# Mutations at the interface of an antibody Fv and a bacterial toxin

Target, a bacterial toxin: MDYYKWNKEKNERLKTERGISFEQLTMHVERGDLLDIVTHSNQSKYPNQQVLVVEINNYVYLVPFIENENGKFLKTIIPSRKATRNYLGGKNGKNDTR

Starting Fv, numbered sequentially along each chain: VH: QVQLVQSGAEVKKPGSSVKVSCKASGGSGGVLSFSWVRQAPGQGLEWMGWIYVFFDITNYAQKFQGRVIITADESSNTAYMELNSLKSEDTAVYYCAKRPNRSELPGRSRLVYALAIWGQGTMVTVSS VL: DIVLTQTPLSLPVSLGDQASISCRSSQSLLDSFGNTYLHWYLQKPGQSPKLLIYKVSNRFSGVPDRFSGSGSGTDFTLKISRVEAEDLGVYFCSQATHNSPITFGAGTKLELK

Computed backbone of the complex, before any changes:
């Protein structure tokens, strides 16, 4: 875990509100469920901010993070129906949103 | 099979602009990103920029910053590249290309940013 | 920008020869997730480039096993164990990642002696 850090209070809120944690997310990254790494579009307003695109149980989560010499600071975990459709495909569109 | 079909050849005068289209068809899901690459006659490949369609994020090669505009229409799976203030040195074949989706990769390969699918190319000739 | 230097720029061969093409990067292509983003393309006359190898050593779909890639850090090699006529053309190395401009080597023309 030397490579990942986060706000502990934010993590507790994520567990309570969304049933997911930074620990679970980073476990999936280490297991090869990282689909993409995207640089934030507004670099003047959000410098050095990037987004992890992670698959967990056939659903896609967006994880804004900042990287420095001490590792990656994870800001939050955002479930995304649209990213799920775009990254996992929509063979039968009815299954993309689950 | 995903295919990228580009608009037809164009002949332009110096100082004008060109806008090339690239339509993706034949796959499931949307195209994550489009890149534009050009090749002058007898020369190598030169990346111009990309757009991440879902995130609406663009990145341009420094050489083209200020002259190129890359856009996309998510609903039609179509990307566009506009090059302004054309010079004779801009005479080239312009390609759109995309990275592979998971079904286009052998095994369980991830984080592949290579350009796997290429359009047929659009010849743009700039002459007085 | 990351500069890729290919050698040789022209490689005359006879059919059946082994061929080897070098690509050197101005900086390491290894990222903090352990991936190395070096790729190889072949462009045959009058055609669009085609992806051969991605991430150093992975053959793309439909690429014959006579093509192999190797290397690490800044030094990479594409090998063809037995050149066939369909292999003639220009080979490009490229680096493509999420956070830097895509760049290409100048190309290596594989041609008959």
């Amino acid at each position: 875990m030397d490579y990942y850090k986060w706000n502990k209070e934010k993590n507790e809120r994520l567990k309570t509100e969304r049933g997911i944690s930074f620990e679970q997310l980073t476990m999936h990254v280490e297991r090869g469920d990282l689909l993409d790494i995207v640089t934030h579009s507004n670099q003047s307003k959000y410098p050095n901010q990037q987004v992890l695109v992670v698959e967990i149980n056939n659903y896609v989560y967006l994880v804004p993070f900042i990287e420095n010499e001490n590792g990656k600071f994870l800001k939050t975990i955002i479930p995304s129906r649209k990213a799920t459709r775009n990254y996992l495909g929509g063979k039968n569109g009815k299954n993309d949103t689950r | 099979q995903v295919q990228l079909v580009q608009s037809g050849a164009e002949v332009k005068k110096p100082g004008s602009s060109v806008k090339v289209s690239c339509k993706a068809s034949g796959g499931s899901g949307g195209v994550l990103s489009f890149s534009w690459v050009r090749q002058a006659p007898g020369q190598g490949l030169e990346w111009m920029g990309w757009i991440y369609v879902f995130f609406d994020i663009t990145n341009y090669a420094q050489k083209f910053q200020g002259r190129v505009i890359i856009t996309a229409d998510e609903s039609s799976n179509t990307a566009y590249m506009e090059l302004n203030s054309l010079k004779s040195e801009d005479t080239a074949v312009y390609y759109c290309a995309k990275r592979p989706n998971r079904s286009e990769l052998p095994g369980r390969s991830r984080l592949v940013y290579a350009l796997a699918i290429w359009g047929q190319g659009t010849m743009v000739t700039v002459s007085s | 920008d990351i500069v890729l230097t290919q050698t040789p720029l022209s490689l005359p061969v006879s059919l059946g020869d082994q061929a080897s093409i070098s690509c050197r990067s101005s900086q390491s292509l290894l990222d903090s997730f352990g991936n190395t983003y070096l790729h190889w393309y072949l462009q045959k006359p009058g055609q669009s480039p085609k992806l051969l190898i991605y991430k150093v050593s992975n053959r793309f779909s439909g690429v014959p096993d006579r093509f192999s890639g190797s290397g690490s850090g800044t030094d990479f090699t594409l090998k063809i164990s037995r050149v066939e006529a369909e292999d003639l053309g220009v080979y490009f190395c490229s680096q493509a990642t999420h956070n830097s401009p895509i760049t290409f080597g100048a190309g290596t023309k594989l041609e008959l002696k």

All structures and binding effects are model predictions, and experiments might show otherwise.

## CDR-H3 and CDR-H1

Round 1 tested VH Y113F, and predicted binding was flat. VH Tyr113 had hydrogen-bonded to target Asp36 and the Ile37 backbone, whereas phenylalanine only grazed them. The hydroxyl therefore seemed dispensable, although the starting design remained the parent.

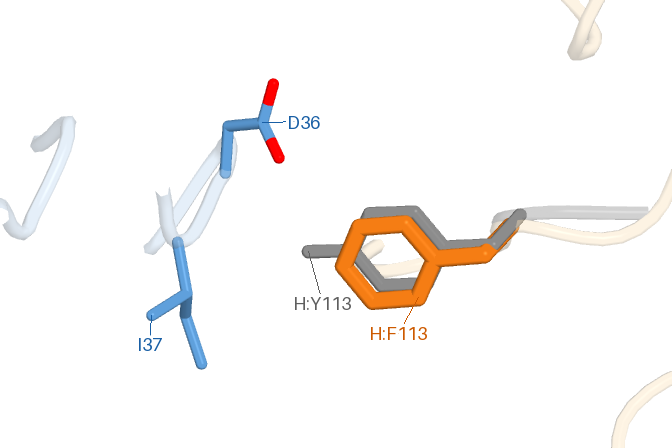
VH Y113F beside target Asp36 and Ile37, with the old side chain gray, the new one orange and target residues blue. In every panel, a dashed line is a polar contact in that particular model; a bond that most other predictions lack is treated as absent in the text.

Round 2 evaluated VH S28F, and the resulting Fv was predicted to bind as tightly as the parent. Serine had brushed target Gly90, and the larger ring found no lasting contact.

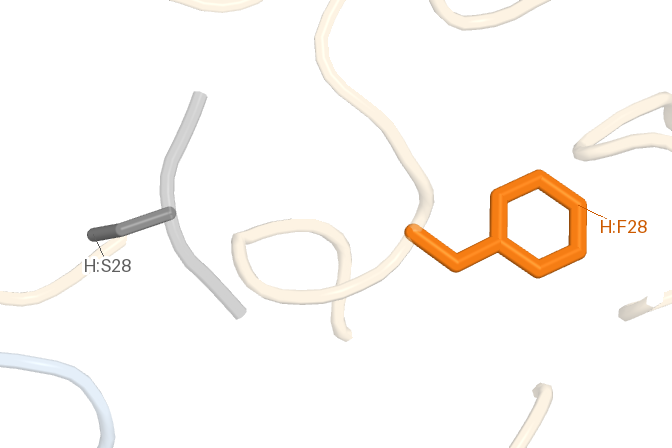
VH S28F, with the old binder laid onto the new pose and no target residue close enough to draw.

## CDR-H2 and other contact loops

In round 3, the Fv bearing VH F54Q/I57S and VL S32K was predicted to bind as well as the parent. VH Gln54 kept the packing on target Lys82 and Ala83 and added hydrogen bonds to Asn86 and the Ala83 backbone. VH Ser57 lost the packing on target His40 and Ser41. VL Lys32 traded hydrogen bonds to target Glu67 and Lys72 for a salt bridge with Asp2, but brought positive charge near Lys72. Gains and losses may have cancelled.

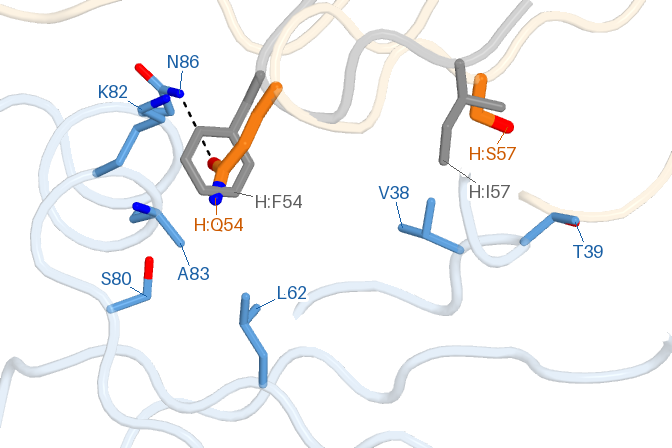
VH F54Q/I57S near target Thr39, Lys82, Ala83 and Asn86.

In round 4, VH F54Y/F55L/R110T was neutral for predicted binding. VH Tyr54 packed on target Lys82 and Asn86, while VH Leu55 kept Val38 but lost Leu62. VH Thr110 gave up the arginine's salt bridge to target Glu55, hydrogen bond to the Gly32 backbone and packing on Leu35. These losses carried no evident net cost.

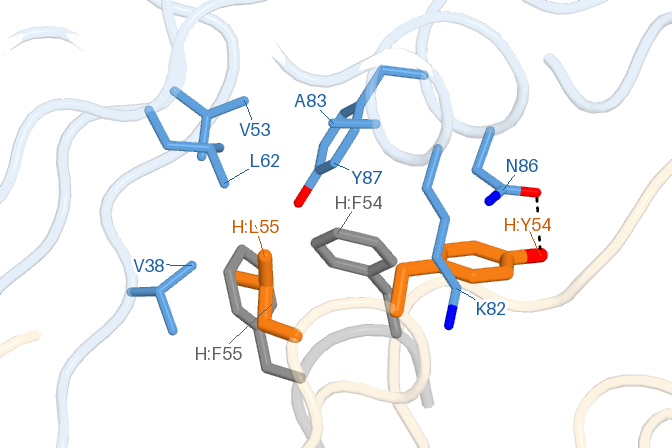
VH F54Y/F55L near target Val38, Leu62, Lys82 and Asn86.

Predicted binding after VH S28D/F55V/I57F, in round 5, was the same. VH Asp28 made no stable contact, and the shorter VH Val55 no longer reached target Val38 or Leu62. VH Phe57 packed on target Thr39 in place of His40 and Ser41, possibly compensating.

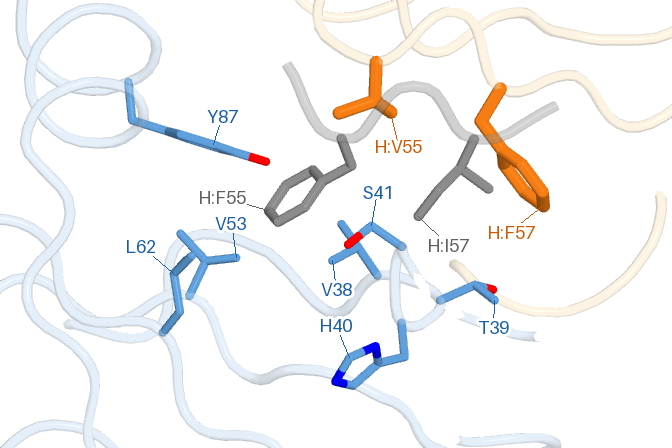
VH I57F/F55V near target Val38, Thr39, His40, Ser41 and Leu62.

## The target strand around Asp36

The prediction for VH L111M in round 6 was no change in binding. Methionine retained the leucine's packing on target Leu34, Asp36 and Ile37 and added Leu35. Elsewhere, VH Arg110 gained a salt bridge to target Asp33, while VL Ser32 lost its hydrogen bonds.

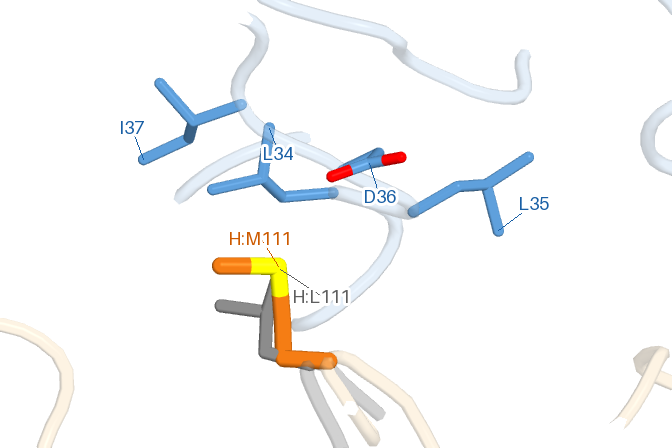
VH L111M against target Leu34, Leu35, Asp36 and Ile37.

Round 7 evaluated VH L111I, which gave an Fv of the same predicted affinity as the parent. Isoleucine covered the same target residues as methionine, suggesting that this site accepted hydrophobic side chains of similar size regardless of branching.

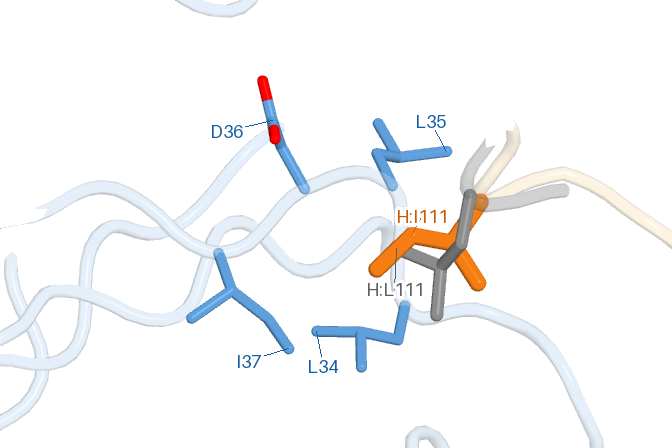
VH L111I against target Leu34, Leu35, Asp36 and Ile37.

In round 8, the Fv bearing VH Y52R was predicted to bind better than the parent. The CDR-H2 tyrosine had hydrogen-bonded to target Asp36 and packed on Asp36 and Val38. Arginine kept the Val38 contact, formed a salt bridge with Asp36 and hydrogen-bonded to the Ile37 backbone. Its long, positively charged side chain probably suited a strand offering both a carboxylate and an accessible backbone.

Nearby, VH Phe55 shifted from target Leu62 to Val53 and Tyr87, and VH Glu74 lost its salt bridge to target Lys82. This design became the parent.

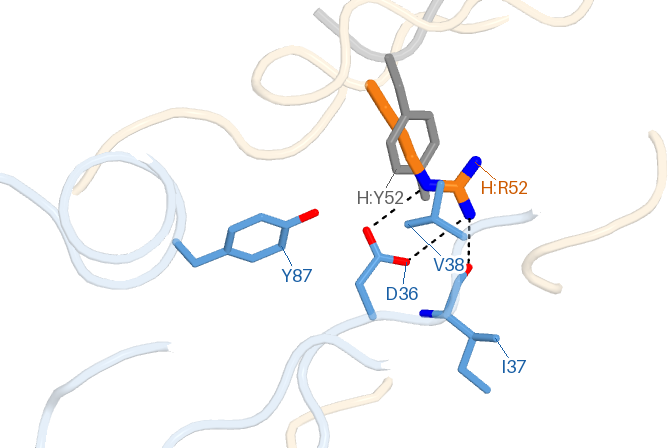
VH Y52R near target Asp36, Ile37, Val38 and Tyr87.

## Heavy- and light-chain loops around the strand

In round 9, VH L32V/S33G/V112T had a neutral effect on predicted binding. In CDR-H1, VH Val32 packed on target Tyr87 as leucine had, so the smaller side chain appeared sufficient. VH positions 33 and 112 had no lasting target contact before or after.

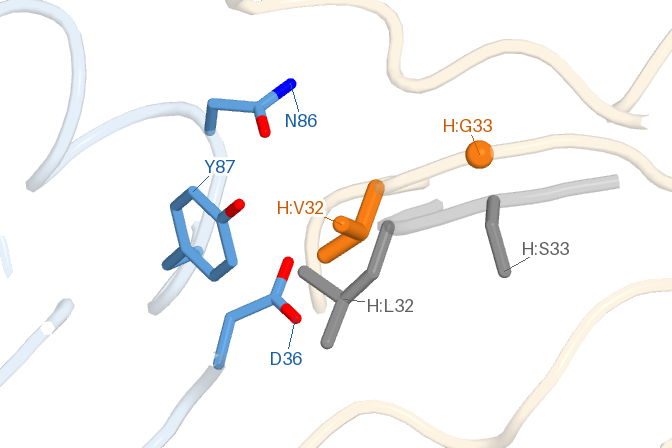
VH L32V/S33G near target Asp36, Asn86 and Tyr87.

After VH F54D/R99I and VL F33W, in round 10, predicted binding was weaker. VH Phe54 had packed on target Leu62, Lys82, Ala83, Asn86 and Tyr87. Aspartate hydrogen-bonded to Lys82 and Asn86 but packed only on Asn86. VH Ile99 lost the arginine's bonds to target Asp36 and the Leu35 backbone, and VH Arg52 lost its bond to the Ile37 backbone. In CDR-L1, VL Trp33 kept most of the phenylalanine's packing, exchanging target Val29 for Tyr4 and Phe65.

A short, charged side chain on the partly hydrophobic surface facing VH position 54 was a plausible cause, but no mutation was tested alone. The parent was retained.

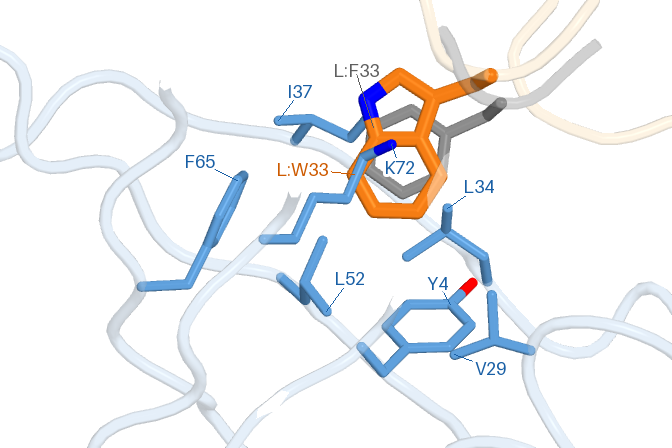
VL F33W among target Tyr4, Val29, Leu34, Ile37, Leu52, Phe65 and Lys72.

For VL H98R in round 11, the prediction was unchanged binding. The CDR-L3 arginine preserved the histidine's packing on target Ile37 and added a hydrogen bond to Gln50, without apparent benefit.

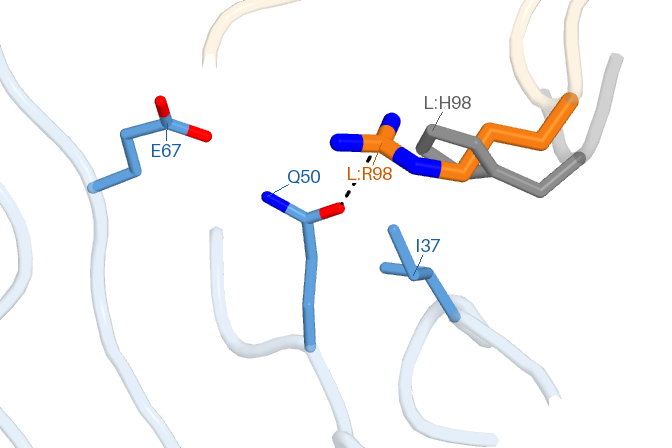
VL H98R near target Ile37, Gln50 and Glu67.

## CDR-H1 and the target's C-terminal loop

Round 12 evaluated VH S28E, and the Fv was predicted to bind as tightly as the parent. Serine had skimmed target Gly89 and Lys91. Glutamate only skimmed Lys91, forming no salt bridge despite the complementary charge.

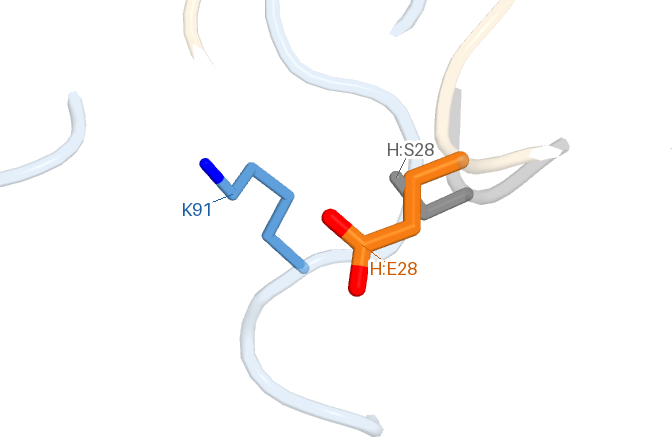
VH S28E near target Lys91.

In round 13, the Fv bearing VH S28Q was expected to bind as well as the parent. Glutamine lost even the serine's faint contacts. With aromatic, acidic and amide side chains all tolerated, this position appeared to contribute little.

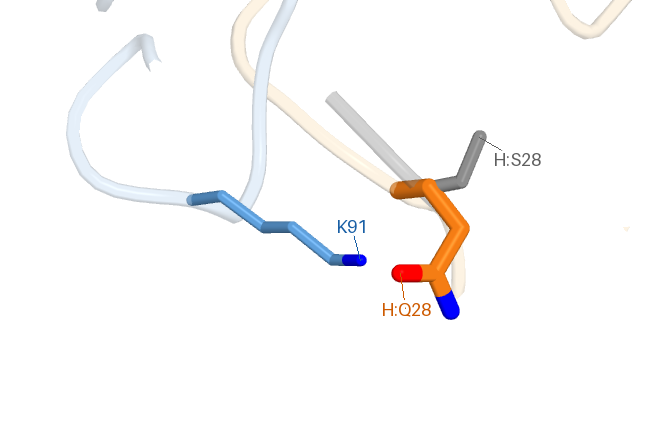
VH S28Q near target Lys91.

## Residues facing target Asp36 and Tyr87

In round 14, VH R52F/F55P/Y113R was detrimental to predicted binding. VH Phe52 still packed on target Val38 but could not bond to Asp36 or the Ile37 backbone. VH Pro55 lost the packing on target Val38, Val53 and Tyr87. VH Arg113 replaced the tyrosine's hydrogen bond to Asp36 with a salt bridge and kept its bond to the Ile37 backbone.

Losing VH Arg52 probably mattered, given round 8, although proline could also have distorted CDR-H2. The parent was retained.

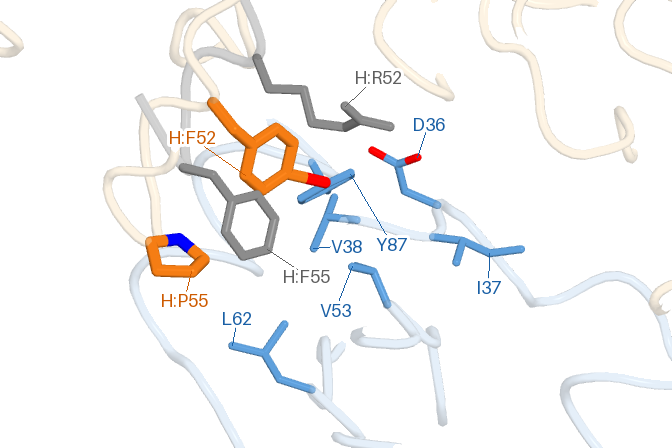
VH R52F/F55P near target Asp36, Ile37, Val38, Val53 and Tyr87.

Predicted binding after VH L32V/R99E/V112T, in round 15, was stronger. VH Val32 again packed on target Tyr87, and VH Thr112 again made no stable contact. VH Glu99 gave up the arginine's bonds to target Asp36 and the Leu35 backbone and formed no lasting replacement. Elsewhere, VH Arg52 gained packing on Asp36, VH Arg110 regained its salt bridge to target Glu55, and VL Phe33 exchanged target Leu34 for Phe65.

The neutrality of L32V and V112T alongside S33G in round 9 pointed toward R99E, but it was never isolated, and the direct contacts did not explain the gain. Relief of repulsion between VH Arg99 and Arg52, both previously paired with Asp36, was one possibility. All three mutations were kept.

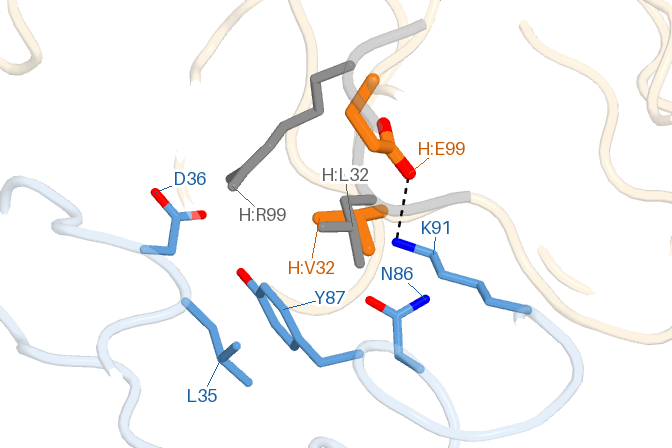
VH L32V/R99E near target Leu35, Asp36, Asn86, Tyr87 and Lys91.

## The final interface

The best design carried VH L32V/Y52R/R99E/V112T. It was predicted to bind far better than the starting Fv, and its interface was modelled with confidence.

Final sequence: VH: QVQLVQSGAEVKKPGSSVKVSCKASGGSGGVVSFSWVRQAPGQGLEWMGWIRVFFDITNYAQKFQGRVIITADESSNTAYMELNSLKSEDTAVYYCAKEPNRSELPGRSRLTYALAIWGQGTMVTVSS VL: DIVLTQTPLSLPVSLGDQASISCRSSQSLLDSFGNTYLHWYLQKPGQSPKLLIYKVSNRFSGVPDRFSGSGSGTDFTLKISRVEAEDLGVYFCSQATHNSPITFGAGTKLELK

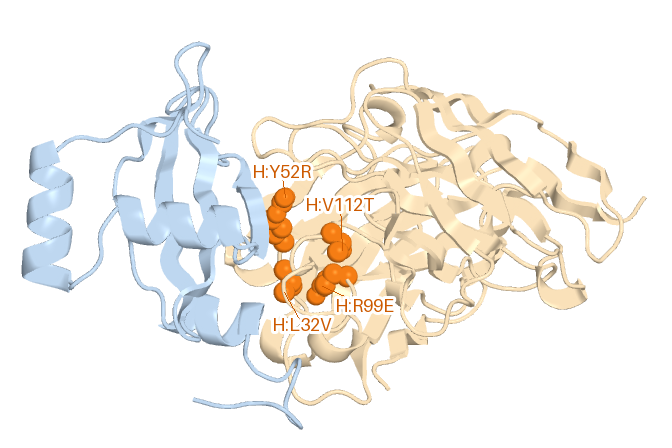
The whole final complex, with the target pale blue, the binder pale orange and side chains differing from the start as orange spheres.

The predictions favored a binder centered on the target strand from Leu35 to Val38. The clearest preference was for arginine at VH position 52, pairing with target Asp36 and bonding to the Ile37 backbone. A second arginine on Asp36, at VH position 99, was unnecessary, and the best design had glutamate there.

Hydrophobic packing surrounded this center. VH position 111 accepted leucine, isoleucine or methionine against target residues 34 to 37, and VH position 32 accepted leucine or valine against Tyr87. VH Phe54 covered target Leu62 and the Lys82 to Tyr87 helix, VH Phe55 lay on Val38, Val51, Val53 and Tyr87, and VL Phe33 lay on Ile37, Leu52, Phe65 and Lys72. Both VH phenylalanines had tolerated some replacements in earlier combinations.

The predictions argued against removing VH Arg52 and, less certainly because they appeared only in combinations, against aspartate at VH position 54 or proline at 55. Substitutions at VH position 28 and arginine at VL position 98 brought no predicted gain.